The target is a carboxypeptidase regulatory-like domain-containing protein from Chloroflexota: MYSIQENGGCRGMHEIFVSVVDAAGNPIDGVAVQDTFQAVPPLISGSKGPGKLEFDLWKNGFSLHVVNKADGSPATSETTAKLSSVDTDIPDEWLAQGGYCADVADCATRKSINQLCLGHYSYEVVFQRTY

The starting binder is a nanobody, numbered sequentially along its chain: QVQLQESGGGLVQAGGSLRLSCAASAAVSNFNIYGWYRQAPGKERAAAAAAIGSGYQNAADSVKGRFTISRDNAKNTVYLQMNSLKPEDTAVYYCAADLYGTTGELYWGQGTQVTVSS

Here is the predicted structure of the unmutated complex.
């Protein structure tokens, strides 16, 4: 998860930034990535720069996985944890590490009184081909 | 623990319509992502239509323009309107949801059979 500074403050970005790379770390274009609910169409690596794609978060959360290789054939990958722009979905440990609150206890208090950033959390994900 | 119960399945002729209902034991306004998933005999379960709680929705290419997902917060129910039904739409249809305030716990209904005769 991006820190509050990396995300541009409490009214910053609300994206999942995804990179797809080979075993050497070189970008791979044409790979399809989708949320496990299929709530949005698959997005294709390369659409946001070499090996890159982005999922918009509109007060929601996604778990992501690879669904197709660059040639269009089916593929599988590990599935990410739920990556959410909703504060109550986010583990307190992630919020504290990102600087949104002082510590885990402060995060829990701020959630209970609605004093965290709303809808403005971002993530970076890398899918690496291992073959 | 959230319970989801589907209803409204049955036998229908090709070209017909059905409306499936999914009654929830938790507020459907608290659904982060929800949808209808179907499993035909000998096939893997796949999404038919799904929606994000903010209002965006998507449908499989094979059902686009024919199937519409909706929810009614007052009746605490999710719907699937199925029009222009085809024999290939024959499957067990499941309602599923992910809720706000969870780290990804997924809830499923028990399914309702839809059979489309030619």
């Amino acid at each position: 998860m991006y820190s509050i500074q990396e995300n541009g403050g409490c009214r910053g970005m609300h994206e999942i930034f995804v990179s797809v790379v080979d075993a050497a770390g070189n970008p791979i274009d044409g790979v399809a990535v989708q949320d496990t609910f299929q709530a949005v169409p698959p997005l294709i690596s390369g659409s946001k720069g070499p090996g890159k794609l982005e999922f918009d978060l509109w007060k929601n959360g996604f778990s992501l996985h690879v669904v197709n290789k660059a040639d269009g054939s089916p593929a599988t990958s590990e599935t990410t944890a739920k990556l959410s722009s909703v504060d109550t979905d986010i583990p307190d440990e992630w919020l504290a590490q990102g600087g949104y609150c002082a510590d885990v206890a402060d995060c829990a208090t701020r959630k209970s009184i609605n004093q965290l950033c709303l809808g403005h959390y971002s993530y970076e994900v890398v899918f690496q081909r291992t073959y | 623990q959230v319970q989801l119960q589907e209803s409204g399945g049955g036998l229908v002729q090709a070209g017909g319509s059905l409306r499936l209902s999914c009654a929830a034991s938790a507020a459907v306004s608290n659904f982060n992502i929800y949808g209808w998933y179907r499993q035909a005999p000998g096939k893997e379960r796949a999404a038919a239509a799904a929606a994000i709680g903010s209002g965006y929705q998507n449908a499989a290419d094979s059902v686009k323009g024919r199937f519409t997902i909706s929810r009614d917060n007052a009746k605490n129910t999710v719907y699937l309107q199925m029009n222009s039904l085809k024999p290939e739409d024959t499957a067990v249809y499941y309602c599923a949801a992910d809720l706000y305030g969870t780290t990804g716990e997924l809830y499923w209904g028990q399914g309702t059979q839809v059979t489309v005769s030619s």

Nothing was measured in the lab, and every structure and outcome here is a computed prediction.

Is Ala96Phe/Asp98Phe tolerated without loss of affinity? In the binder's CDR3, Ala96 grazes the target's Phe37, while Asp98 packs on Phe37 and forms a salt bridge with the target's Lys82. No, predicted affinity falls far below that of the parent, the best design so far, which here is the starting nanobody. The mutant has no reliable pose from which to read contacts. Losing the charge pair and crowding in two rings are both plausible causes.

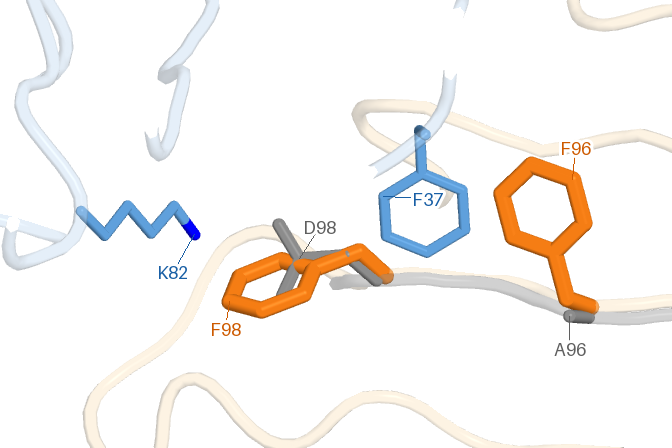
Ala96Phe/Asp98Phe is laid onto the parent's pose near target Phe37 and Lys82, with old side chains gray, new ones orange and target residues blue. Dashes in these pictures mark polar contacts in a single prediction; only those that persist from model to model count as bonds in the text.

For binding to the target, is Ile52Thr an upgrade or a downgrade? Ile52, in CDR2, rests against the target's Ala39, Asn60 and Phe62. It is a predicted upgrade and becomes the parent. Threonine gives up Ala39 but keeps the other two, and the binder's Ser54 gains packing on target Trp58. A smaller, more polar side chain may suit the neighboring asparagine and let the loop settle closer.

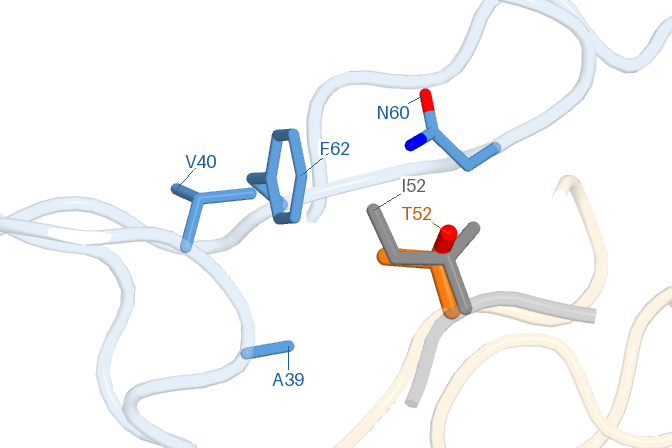
Ile52Thr is shown with target Ala39, Val40, Asn60 and Phe62.

If we introduce Gly101Pro, should we expect the binder to improve? Gly101, in CDR3, hydrogen-bonds through its backbone to the target's Asp89. No, expect a steep decline. Proline only brushes Asp89, and the binder's Leu99 and Thr102 lose their backbone hydrogen bonds to target Lys82. Its Tyr100 finds new contacts with target Asn60 and Asp89, but these do not compensate. Proline has no amide hydrogen to donate and restricts the backbone, so it probably distorts this whole stretch.

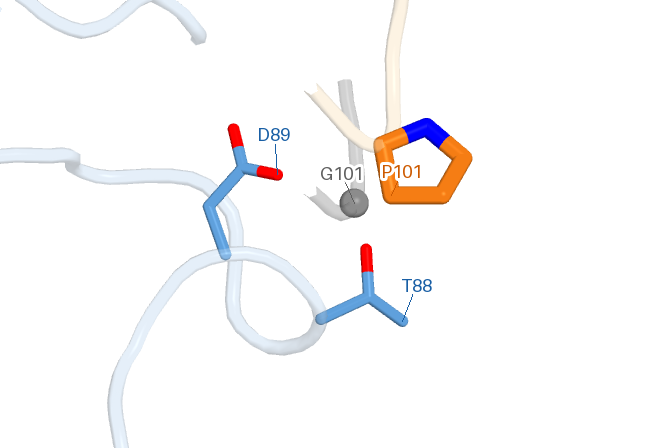
Gly101Pro is shown with target Thr88 and Asp89.

Would Gln57Thr/Tyr100Pro make the binder better? Gln57, in CDR2, has only glancing contact with target Ala39, while Tyr100, in CDR3, hydrogen-bonds to the backbone of target Lys59 and packs on Val86. Probably not; it looks far worse. Thr57 is just as peripheral, and Pro100 loses the hydrogen bond and merely skims target Val86, Thr88 and Asp89. In CDR1, Asn32 trades its hydrogen bond to the backbone of target Gly61 for one to Asp89. A proline reshaping CDR3 is a reasonable suspect, though neither mutation is tested alone.

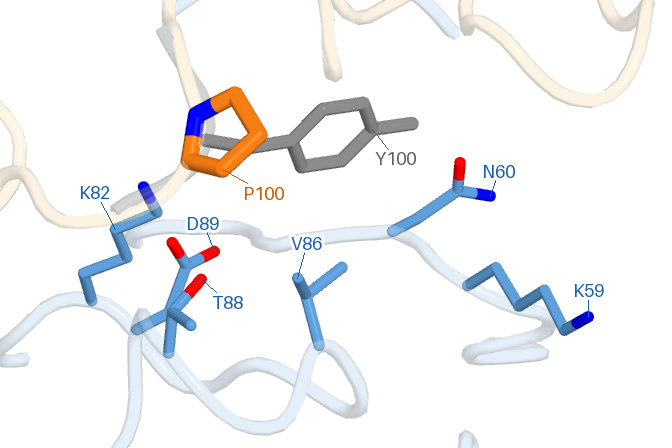
Tyr100Pro is shown with target Lys59, Asn60, Lys82, Val86, Thr88 and Asp89.

Is Tyr100Arg tolerated without loss of affinity? It replaces the same tyrosine, which spans the target's Lys59 and Val86. Yes, predicted affinity is about unchanged, and the parent stays. Arginine keeps a hydrogen bond to the Lys59 backbone but lets go of Val86, which suggests that the ring's packing there is dispensable.

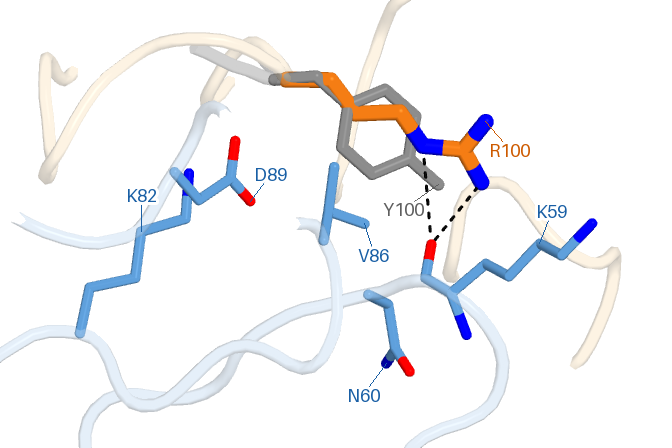
Tyr100Arg is shown with target Lys59, Asn60, Lys82, Val86 and Asp89.

Is Ala51Ile an upgrade or a downgrade? Ala51, in CDR2, makes only faint contact with the target's Ala39. The prediction is a downgrade. Isoleucine has no consistent contact with the target, so the interface offers little explanation. Its bulk may disturb how the nanobody supports CDR2.

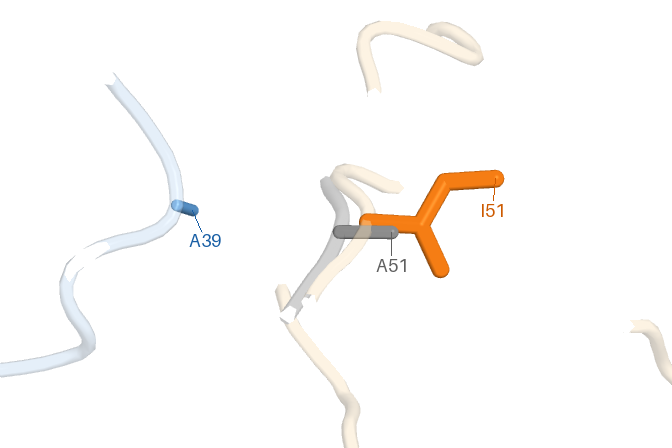
Ala51Ile is shown with target Ala39.

If we introduce Asp98Glu, should we expect an improvement? In the parent, Asp98 lies against target Phe37 and pairs with Lys82. No, expect no meaningful change, so aspartate stays. Glutamate preserves both interactions and adds packing on Lys82. The flexible lysine can apparently meet a carboxylate at either length.

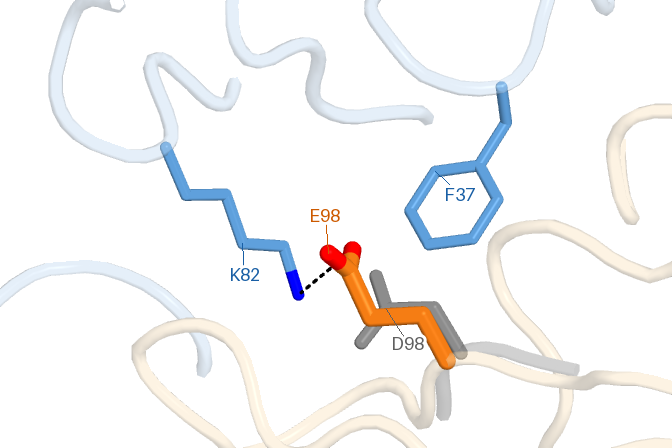
Asp98Glu is shown with target Phe37 and Lys82.

Would Asn58Asp/Leu99Asp make the binder better? Asn58, in CDR2, hydrogen-bonds to the backbone of target Gln38 and lies along Ala39, Val40 and Pro41. Leu99, in CDR3, makes a backbone hydrogen bond to target Lys82. Probably not; it looks much worse, and no trustworthy pose emerges. Aspartate lacks asparagine's side-chain hydrogen-bond donor and would put a charge against a largely nonpolar loop. That may be the trouble, but the aspartate at 99 could equally be responsible.

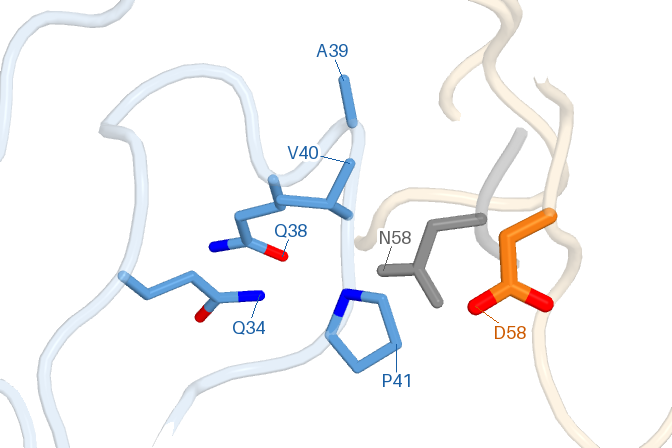
Asn58Asp is shown with target Gln34, Gln38, Ala39, Val40 and Pro41.

Is Gly101Lys tolerated without loss of affinity? This glycine's contact is its backbone hydrogen bond to target Asp89. No, predicted affinity drops, even though lysine keeps that bond and adds packing on target Thr88. No salt bridge to Asp89 appears. The contacts do not account for the loss, but since proline also fares poorly, the loop may need glycine's conformational freedom.

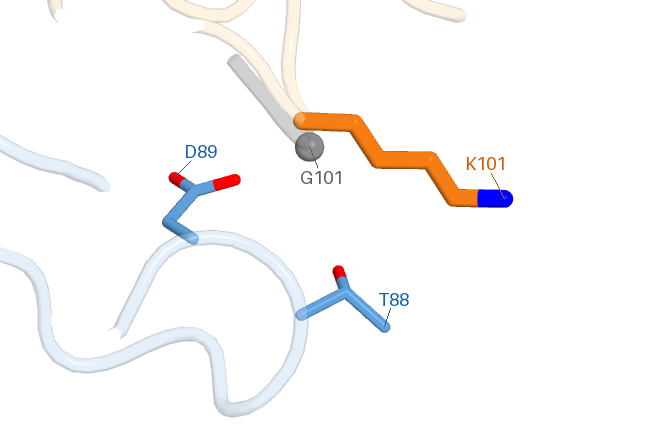
Gly101Lys is shown with target Thr88 and Asp89.

Is Tyr100Thr an upgrade or a downgrade? The parent's tyrosine bonds to the backbone of target Lys59 and leans on Val86. Neither; it is predicted to be a sideways move, and tyrosine stays. Threonine loses both contacts and only grazes target Lys82 and Asp89. Even the hydrogen bond that arginine preserves therefore seems optional, and the loop's shape may matter more here than the side chain's reach.

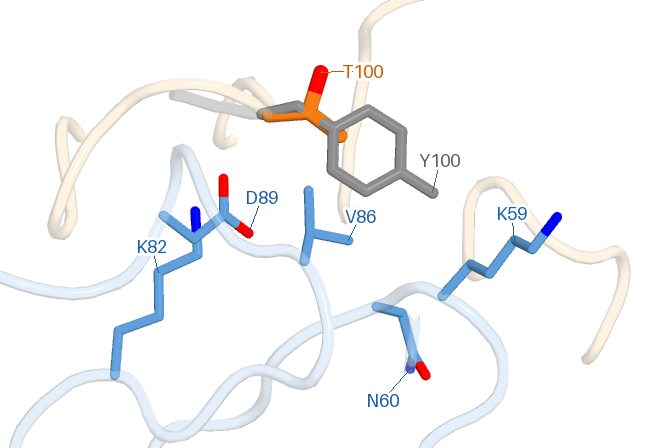
Tyr100Thr is shown with target Lys59, Asn60, Lys82, Val86 and Asp89.

If we introduce Ser54Ala/Tyr100Gln, should we expect the binder to improve? Ser54, in CDR2, hydrogen-bonds to the backbone of target Trp58 and packs on Trp58 and Lys59, while Tyr100 contacts target Lys59 and Val86. No, expect a decline. Ala54 loses its hydrogen bond and just skims Trp58 and Asn60, and Gln100 retains only Val86. The binder's Tyr56 also slips off target Val40. Because position 100 accepts arginine and threonine, suspicion leans toward the alanine, although the pair cannot settle it.

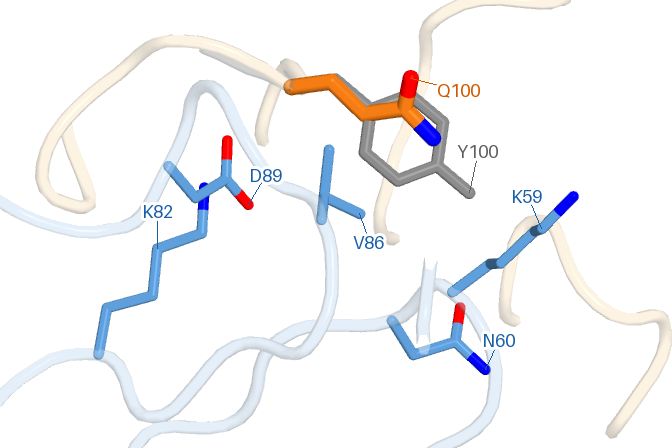
Tyr100Gln is shown with target Lys59, Asn60, Lys82, Val86 and Asp89.

Would Gly104Tyr make the binder better? Gly104, in CDR3, is only just within reach of target Lys82. Probably not; it looks unchanged and is not kept. Tyrosine hydrogen-bonds to target Asp35 and packs on Phe37, Gly61, Phe62, Ser63 and Lys82. However, the binder's Asp98 loses its packing on target Phe37, and its Asn58 comes off Ala39. The new ring may displace about as much as it contributes.

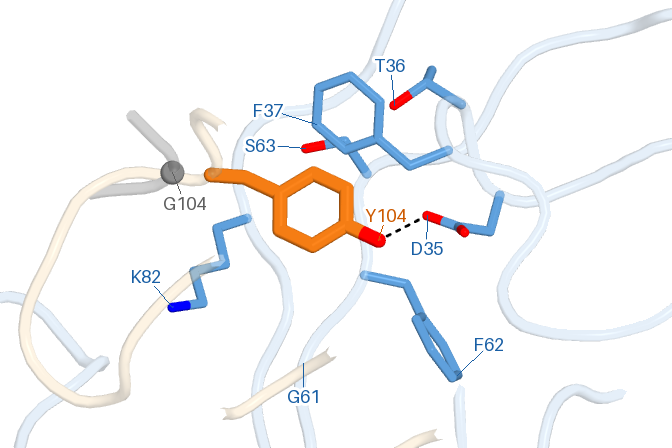
Gly104Tyr is shown with target Asp35, Thr36, Phe37, Gly61, Phe62, Ser63 and Lys82.

Is Ser54Thr tolerated without loss of affinity? The serine sits against target Trp58 and Lys59 and bonds to the Trp58 backbone. Yes, predicted affinity holds about level, and the parent stays. Threonine leaves Trp58, still packs on Lys59 and hydrogen-bonds to Asn60 instead. One polar link to this target loop seems to stand in for another.

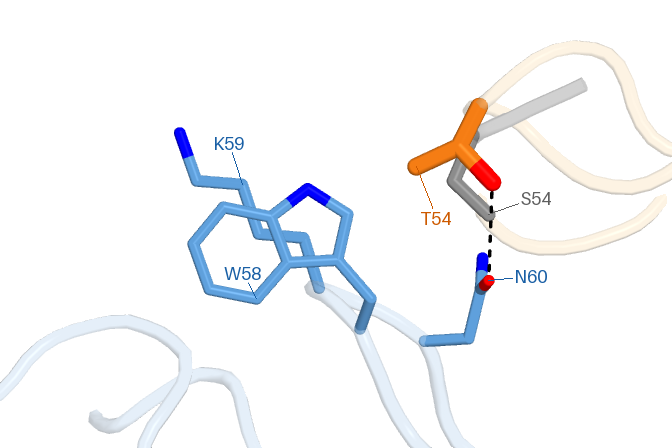
Ser54Thr is shown with target Trp58, Lys59 and Asn60.

Is Ile33Ala an upgrade or a downgrade? In the parent, this CDR1 isoleucine packs on the target's Phe37 and Phe62. It is a predicted upgrade and becomes the new parent. Alanine keeps only Phe37, but the binder's Tyr56 now packs on target Asn60 and Phe62 and hydrogen-bonds to the backbone of target Asp56. Removing bulk probably lets CDR2 sit more snugly, gaining more than the isoleucine supplied.

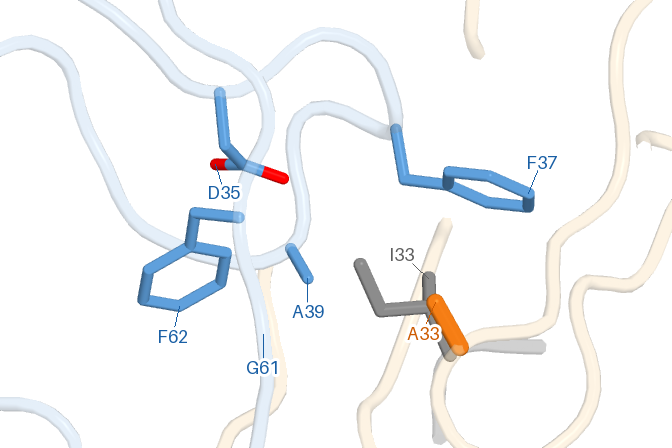
Ile33Ala is shown with target Asp35, Phe37, Ala39, Gly61 and Phe62.

If we introduce Ser54Gly/Leu106Ile, should we expect the binder to improve? Ser54 packs on target Trp58 and Lys59 and bonds to the Trp58 backbone, while Leu106, in CDR3, rests on target Phe37. Yes, improvement is expected, and both mutations pass into the parent. Gly54 hydrogen-bonds to Trp58 through its own backbone, and Ile106 stays on Phe37. The binder's Thr52 picks up packing on target Asn60, and its Tyr56 on target Asp56. Glycine may allow a closer approach while keeping a link that alanine lacks, but the credit cannot be divided between the two mutations.

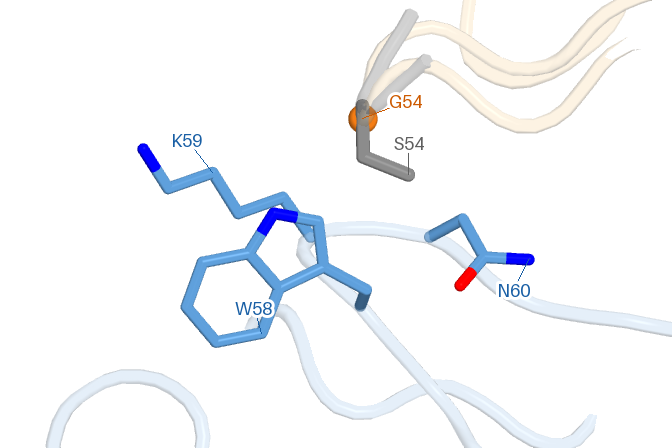
Ser54Gly is shown with target Trp58, Lys59 and Asn60.

Would Asp98Tyr/Thr103Glu make the binder better? Asp98 packs on target Phe37 and pairs with Lys82, which Thr103, also in CDR3, only brushes. Probably not; it looks far worse. Tyr98 packs on both target residues and hydrogen-bonds to the Gly61 backbone, but the salt bridge is gone, and Glu103 remains too peripheral to replace it. The binder's Thr52 gains a hydrogen bond to target Asn60 and its Ala96 packs on Phe37, yet its Tyr56 loses Phe62 and the bond to the target's Asp56 backbone. Both mutants with a ring at 98 fare badly while glutamate is tolerated, which points to the charge, though each carries a second mutation.

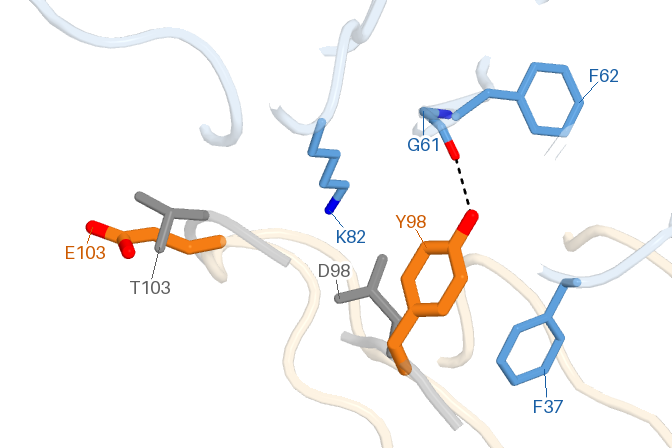
Asp98Tyr/Thr103Glu is shown with target Phe37, Gly61, Phe62 and Lys82.

Is Ala96Gly tolerated without loss of affinity? Ala96 sits at the fringe of target Phe37. Yes, predicted affinity is essentially the same, and alanine stays. Glycine is equally marginal to Phe37, so the methyl group seems to add little.

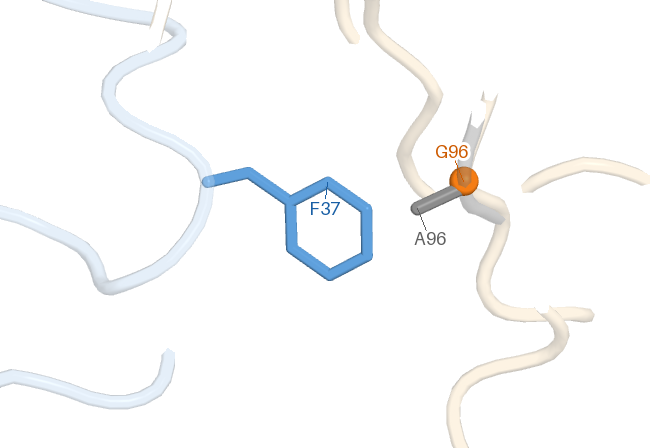
Ala96Gly is shown with target Phe37.

The best design overall carries Ile33Ala/Ile52Thr/Ser54Gly/Leu106Ile. It is predicted to bind far better than the starting nanobody, and its interface is modelled with confidence.

Its sequence is: QVQLQESGGGLVQAGGSLRLSCAASAAVSNFNAYGWYRQAPGKERAAAAAATGGGYQNAADSVKGRFTISRDNAKNTVYLQMNSLKPEDTAVYYCAADLYGTTGEIYWGQGTQVTVSS

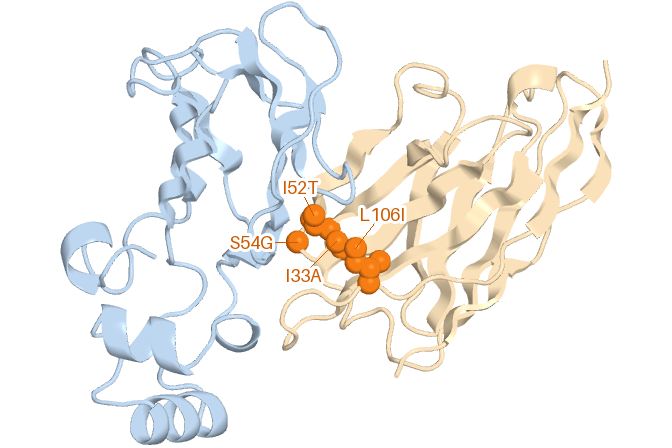
The final complex has the target in pale blue and the binder in pale orange, with side chains that differ from the start as orange spheres.

The predictions favor a binder that surrounds the target's Phe37 with modest side chains: alanine at 33, an acid at 98 and an aliphatic residue at 106, together with framework Tyr37, which also bonds to the Phe37 backbone. The binder's Ala47, Ala50 and Asn58 line the target loop from Gln38 to Pro41, with the neutral amide of Asn58 bonding to its backbone. Against the target's Trp58 to Phe62, the predictions favor a compact surface, with threonine at 52 and, in the best design, glycine at 54. These sit alongside the binder's Tyr56, which reaches target Asp56, and Asn32, which bonds to the backbone of target Gly61.

In CDR3, the predictions favor aspartate or glutamate at 98 facing target Lys82, glycine at 101 facing Asp89, and a loop shape that lets the backbones of Leu99 and Thr102 bond to Lys82. Position 100 accepts tyrosine, arginine or threonine. They disfavor proline or lysine at 101 and isoleucine at 51. On the weaker evidence of paired mutations, they also disfavor rings at 96 and 98, proline at 100, alanine at 54 and aspartate at 58 or 99. Extra contacts from a larger side chain bring no predicted gain in these mutants, whereas trimming positions 33 and 52 does, apparently by letting their neighbors fit.